User: How can a helical minibinder grip a surface where hydrophobic side chains lie among charged groups and exposed backbone? The target is a Bacteroidota tRNA (guanosine(18)-2'-O)-methyltransferase, possibly just one domain.

Target: MFVIEGPREIRLALKGGYRIESLYFCPELITTREAEQAIDEAGNAEQIQLTLPVFEKLAYRKSTGGLLAVALMKPQGLEQLQLGKKPLLLICEGVEKPGNLGALLRTADAARLDGLIICDPKADFYNPNVIRSSVGCVFTQPVAAASSEETIAWLRQNKIKIYATALSASVRYDTVDFTRPSALIMGTEATGLKDEWLAASDQNIIIPMRGEIDSMNVSAAAAVVVFEAARQRGFA

Starting binder: GLGDFLKFALETLMLAYLETQGKDPELQKAAAKAIRAMLEQLYPEFSEARKKRIMDRLQEVASDPNPDVDAVVEELKNQ

Here is the predicted structure of the unmutated complex.
């Protein structure tokens, strides 16, 4: 189980097919149409009135709109991903900070990717900081957590080309045809990609750097490559 | 940290108890359910047994009129 604070995030969780078990509300704080809509949309949840002091104590965020939900976590295995005909995937070999995961989620949501896969079986998509930094899109963006080995095998089974970001043996990212089933693989800023991803890569890719700095923040680099792929696909 | 969460959790359950002078077990149960969900969300690595011990102890102490909050927090941190 996990907690969702605020009407916007609750409505996104409902849109994402999450089961809300309980909806906690404080009547004095229900002042917006968005909060009323969240209550209506969560109509099957147990509705629990809290007193103002108890609600304010429970609320982590200053402005929760008088709503807090308890929801059931979803399975996050690779089998949960539903691939289109020409899937586009973003894959990160670990994520060191919740803020980077939130940014990756927002990029994946904005491009409507078939999946964001974190190659860390212990990835925590339900961390409150991830929920907040993703602006709730963690609930609607298809996600999975798995090992790198498991993910590589799964990509091969689904006939998806692997494009690893690397400094060596690479071509410019904008010269690669991303209109076919494609996985874009990002390493961590600290360690880059492990050898198993470089060995599995069908073609290494690079963003050319023209300034004094030879690297880019991982979430920014992911956005650049993801949206080149989206451009090639006509933003469809 | 865990200590800050445990203090927050105990203070919240105590507040739910005091708001009703112990006469509304449904408000106390509701607050405990929310705290349990936060515990599962923040500490997914804890065993079910450890989470249960934490919640049972917190709920037991929440009805104490004068608990040693810091002592209970340190007790639960060291399990």
């Amino acid at each position: 189980m996990f907690v969702i604070e605020g009407p916007r995030e609750i409505r996104l969780a409902l849109k994402g097919g999450y089961r809300i078990e309980s909806l906690y509300f404080c009547p004095e704080l229900i002042t917006t149409r968005e909060a009323e809509q969240a209550i209506d949309e969560a109509g099957n949840a147990e509705q629990i009135q809290l007193t103002l002091p108890v609600f304010e104590k429970l609320a982590y965020r200053k402005s929760t709109g008088g709503l807090l939900a308890v929801a059931l976590m979803k399975p996050q295995g690779l089998e949960q991903l539903q691939l289109g005909k020409k899937p586009l995937l973003l894959i990160c070999e670990g994520v060191e900070k919740p803020g980077n995961l939130g940014a990756l989620l927002r990029t994946a949501d904005a491009a409507r990717l078939d999946g964001l896969i974190i190659c860390d079986p212990k990835a925590d998509f339900y961390n409150p900081n991830v929920i907040r930094s993703s602006v709730g899109c963690v609930f609607t963006q298809p996600v999975a957590a798995a090992s790198s080995e498991e993910t590589i095998a799964w990509l091969r089974q689904n006939k998806i080309k692997i494009y690893a970001t690397a400094l060596s043996a690479s071509v410019r990212y904008d010269t690669v045809d991303f209109t076919r089933p494609s996985a874009l693989i990002m390493g961590t800023e600290a360690t880059g990609l492990k050898d198993e991803w470089l060995a599995a890569s069908d073609q290494n890719i690079i963003i050319p750097m023209r300034g004094e700095i030879d690297s880019m923040n991982v979430s920014a680099a992911a956005a650049v490559v993801v949206f080149e792929a989206a451009r090639q696909r006509g933003f469809a | 940290g865990l200590g800050d969460f445990l203090k927050f959790a105990l203070e919240t359950l105590m507040l739910a108890y005091l708001e009703t002078q112990g006469k509304d077990p449904e408000l106390q149960k509701a607050a405990a359910k929310a705290i349990r969900a936060m515990l599962e969300q923040l500490y997914p690595e804890f065993s079910e047994a450890r989470k249960k011990r934490i919640m049972d102890r917190l709920q037991e102490v929440a009805s104490d009129p004068n608990p040693d909050v810091d002592a209970v927090v340190e007790e639960l941190k060291n399990q």

Model: It has to cover the nonpolar surface while compensating any polar group it strips of water. All structures and binding changes here are predicted, not measured. Each variant is compared with the parent sequence, the best design up to that point.

User: Tell me if K33S, in the binder's second helix, compromises binding.

Model: Yes, predicted binding is severely compromised. Lys33 forms salt bridges with target Glu21 and Glu46 and a hydrogen bond with Ser22. Serine is probably too short to replace them, though the variant cannot be placed reliably.

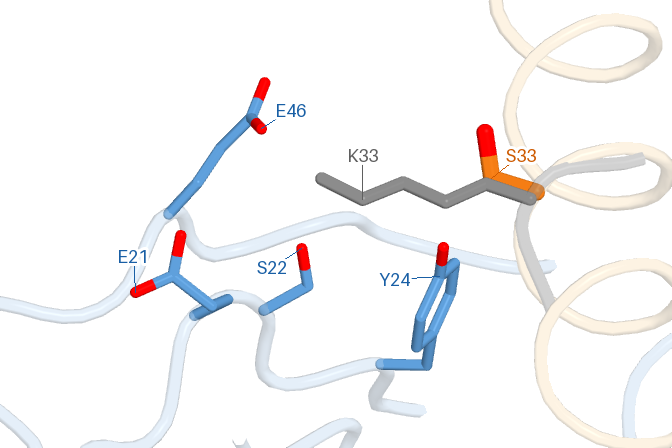
K33S is shown with the old side chain gray, the new one orange, and target Glu21, Ser22, Tyr24 and Glu46 blue. Only one of the repeated predictions is pictured each time, with dashes for its possible hydrogen bonds; the discussion ignores those that don't recur across predictions.

User: Does A37K weaken binding?

Model: Yes, it is predicted to weaken it greatly. Ala37 nestles against target Met1, Phe2 and Val70. Lysine plausibly lacks room there, but its binding geometry is uncertain.

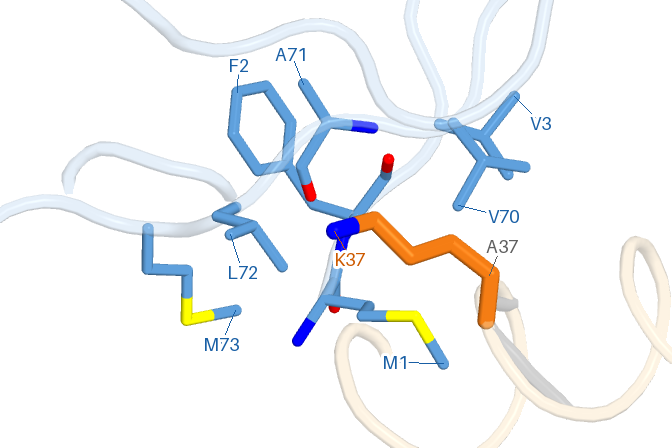
A37K is overlaid on the parent's pose, near target Met1, Phe2 and Val70.

User: Does E40L reduce binding to the target?

Model: Yes, computed binding falls sharply. Glu40 rests against target Met1 and hydrogen-bonds to its backbone. Leucine's side chain cannot make that bond, a possible cause, although no dependable model of the complex emerges.

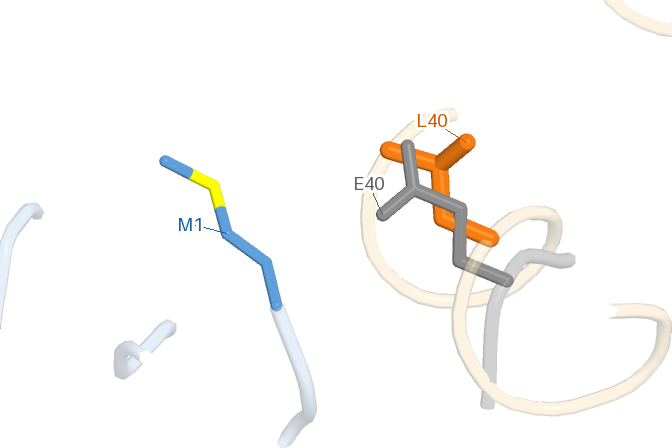
E40L is shown beside target Met1.

User: Tell me if M38R compromises binding.

Model: It doesn't; it strengthens predicted binding. Met38, on the second helix, lies against target Val3 and Leu58. Arginine keeps the Val3 contact, reaches Tyr60, pairs with Glu5 and hydrogen-bonds to the Leu58 backbone. Its nonpolar stem and charged tip seem to suit this mixed patch, even though binder Phe8 loses contact with target Lys57. M38R joins the parent sequence.

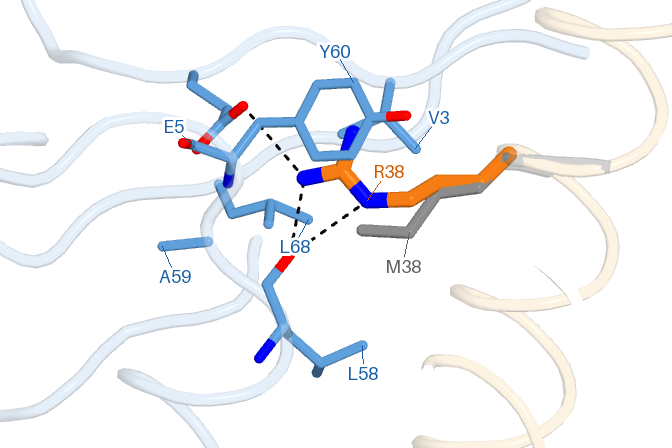
M38R is shown among target Val3, Glu5, Leu58 and Tyr60.

User: Does E40K weaken binding?

Model: Yes, in the model it does. Lysine only grazes target Met1 and Met73, and the backbone hydrogen bond disappears.

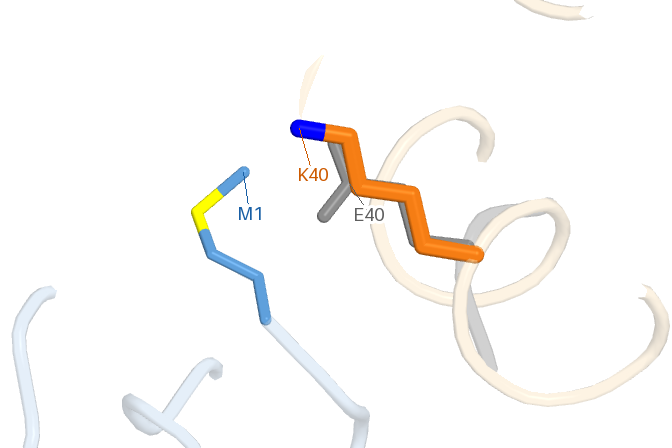
E40K is shown next to target Met1.

User: Does L2F reduce binding to the target?

Model: No, predicted binding holds. Neither side chain at this first-helix position makes lasting contact with the target, and Leu2 stays.

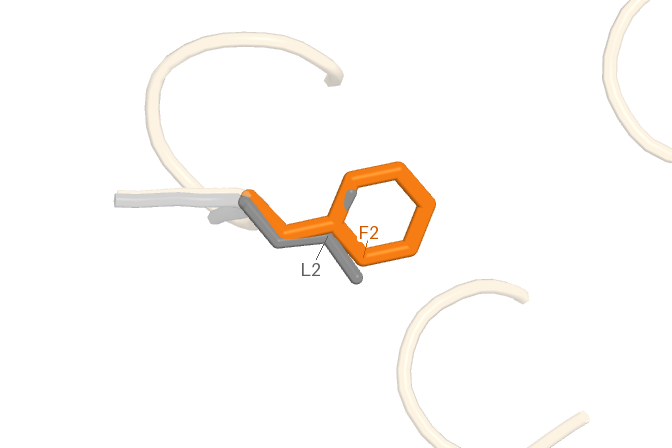
L2F is shown with no target residue near enough to draw.

User: Tell me if E40R compromises binding.

Model: Yes, modelled binding is compromised. Arginine merely brushes target Met1 and loses the hydrogen bond. Like leucine and lysine, it is ill equipped to accept one, which suggests the backbone here needs an acceptor.

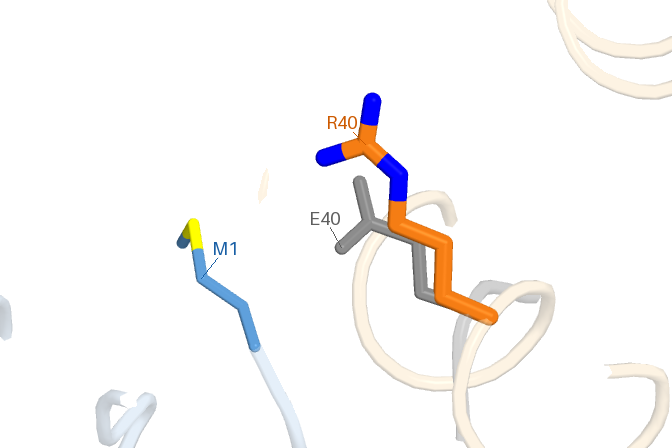
E40R is shown with target Met1.

User: Do F8Q, K33R and E40D together weaken binding?

Model: No, they are predicted to strengthen it. In the first helix, Gln8 trades phenylalanine's contact with target Leu58 for a hydrogen bond to the Lys57 backbone. Arg33 keeps the salt bridge to target Glu46 but drops the bond to Ser22. The shorter Asp40 only skims target Met1 and Met73, and binder Ile35 leaves target Leu58. All three substitutions enter the parent sequence, and none can be credited alone.

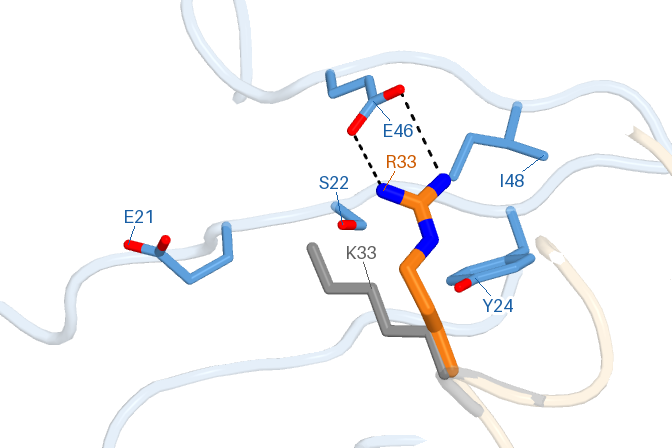
K33R is shown near target Glu21, Ser22 and Glu46.

User: Does E11D reduce binding to the target?

Model: No, computed binding holds. The first helix loses its salt bridge from Glu11 to target Lys57, and binder Leu27 loses contact with target Leu50. The bridge seems dispensable, but Glu11 stays.

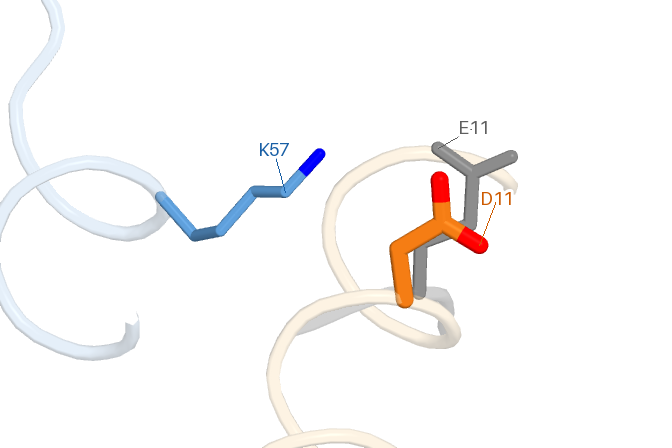
E11D is shown beside target Lys57.

User: Tell me if E19Q, R33Y and L42N together compromise binding.

Model: Yes, predicted binding suffers badly. Gln19 preserves glutamate's contacts with target Thr51 and Pro53. Tyr33 exchanges the bridge to target Glu46 for packing against Met1, Glu21 and Val70. Asn42 largely gives up leucine's hold on target Tyr60 and Pro128. Losing that nonpolar cover may matter, but the effects cannot be separated.

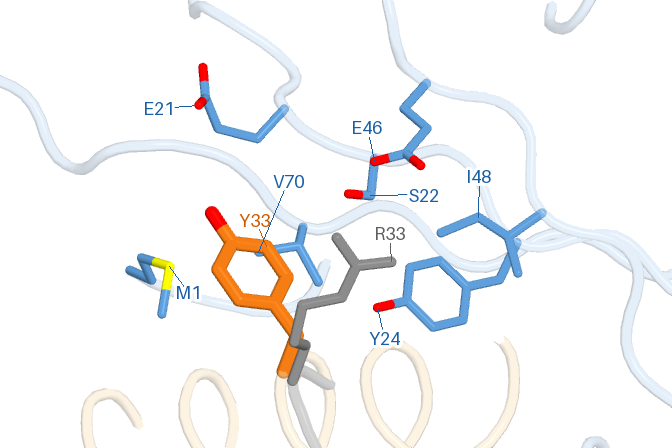
R33Y is shown among target Met1, Glu21, Glu46 and Val70.

User: Does A31V weaken binding?

Model: No, it strengthens it in the model. Ala31, on the second helix, lightly touches target Val54 and Leu58. Valine is just as loosely engaged with target Tyr24, Leu50 and Val54, and binder Leu27 parts from target Leu50, so the contacts don't explain the gain. A31V joins the parent sequence.

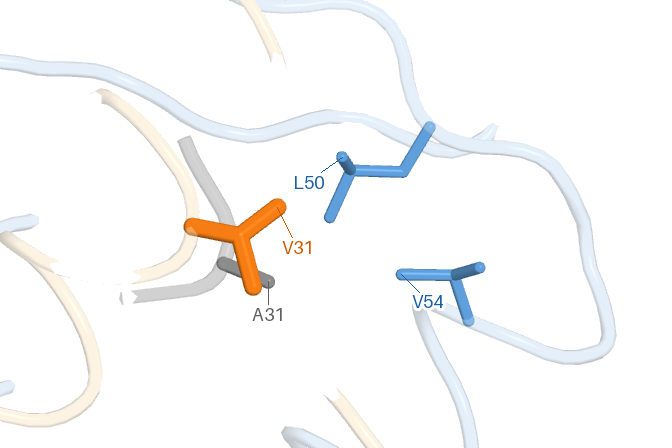
A31V is shown near target Leu50 and Val54.

User: Does R33F reduce binding to the target?

Model: No, binding is expected to hold. Phenylalanine gives up the bridge to target Glu46 and lies across Met1, Glu21, Ser22 and Val70, while binder Ala16 meets target Val54. Packing apparently compensates for the lost charge pair, hinting that tyrosine's ring alone doesn't explain the earlier drop. Arg33 stays.

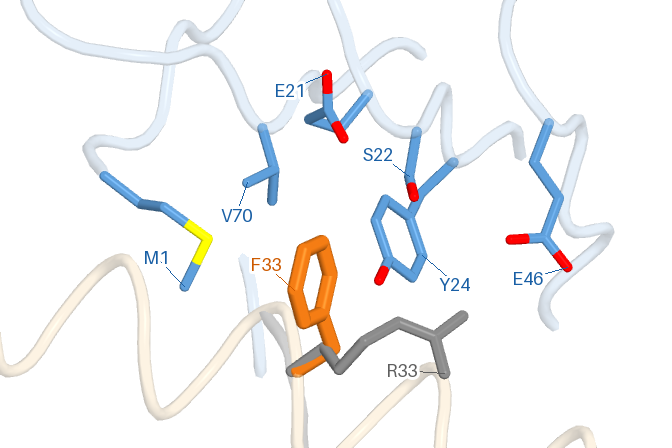
R33F is shown with target Met1, Glu21, Ser22, Glu46 and Val70.

User: Tell me if E11R, A34F and Q41R together compromise binding.

Model: No, predicted binding is intact. Arg11 loses the bridge to target Lys57. Phe34 extends alanine's contacts with target Tyr24 and Leu58 to Val3, Leu68, Ala69 and Val70. Arg41 swaps glutamine's hydrogen bonds to the target backbone at Val3 and Tyr126 for a salt bridge with Asp124. Gains and losses may cancel, and the parent sequence is unchanged.

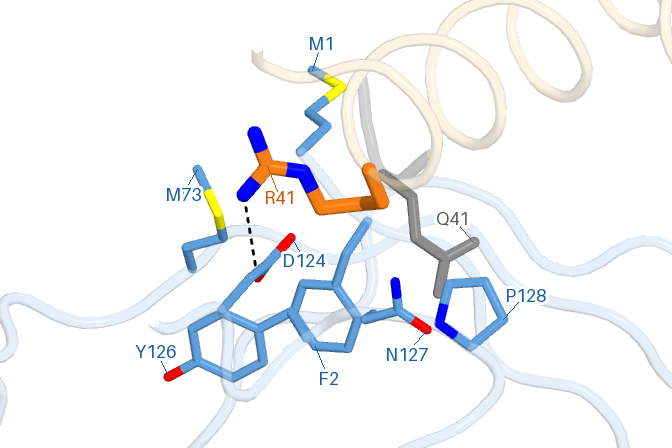
Q41R is shown among target Phe2, Met73, Asp124 and Tyr126.

User: Do E19A, R33V and L42Q together weaken binding?

Model: Yes, they are predicted to. Ala19 loses the hydrogen bond to target Thr51, Val33 the bridge to target Glu46, and Gln42 the close fit against target Pro128. Any of these could contribute.

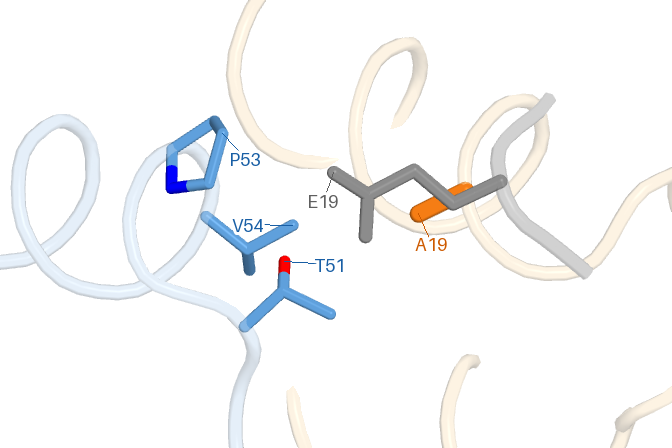
E19A is shown near target Thr51, Pro53 and Val54.

User: Does V31I reduce binding to the target?

Model: No, modelled binding holds. Isoleucine settles against target Leu50, which valine only grazes, but the added contact brings no clear benefit, so Val31 stays.

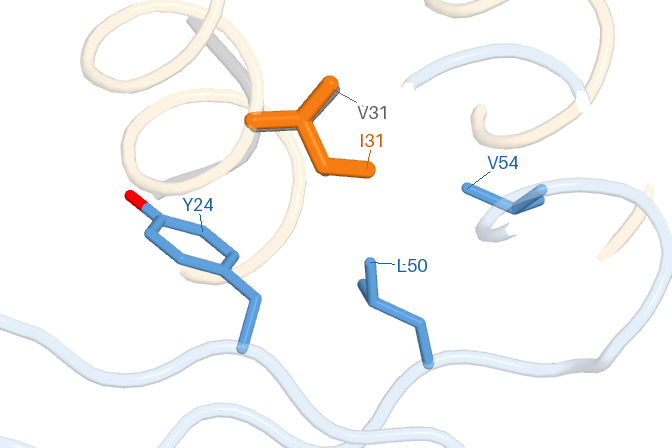
V31I is shown beside target Tyr24, Leu50 and Val54.

User: Which design is best overall?

Model: The one carrying F8Q, A31V, K33R, M38R and E40D. It has a confidently modelled interface and is predicted to bind far better than the start.

Final binder: GLGDFLKQALETLMLAYLETQGKDPELQKAVARAIRARLDQLYPEFSEARKKRIMDRLQEVASDPNPDVDAVVEELKNQ

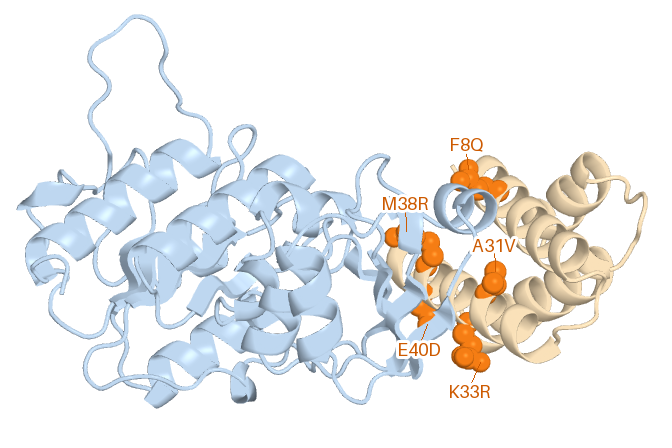
The final complex is shown with the target pale blue, the binder pale orange and the substituted side chains as orange spheres.

User: What does this target want from a binder?

Model: The predictions favor nonpolar packing interwoven with polar contacts, largely from the second helix. The clearest case is Arg38, which covers target Val3 and Tyr60 while pairing with Glu5. They also favor small Ala37, valine or isoleucine at 31, and a large side chain at 33, either cationic or phenylalanine. Position 40 does best with an acid, and in the final model Asp40 hydrogen-bonds to the backbone of target Met1. Gln41 also bonds to target backbone, and Leu42 covers target Pro128.

On the first helix, Thr12 and Leu15 cover the target helix around Lys57, supported by hydrogen bonds from Gln8 and Glu19, though none of these is tested alone.

The predictions argue against serine at 33, lysine at 37, and leucine or a positive charge at 40. Polar replacements for Leu42 also look risky, but that evidence comes only from combined substitutions.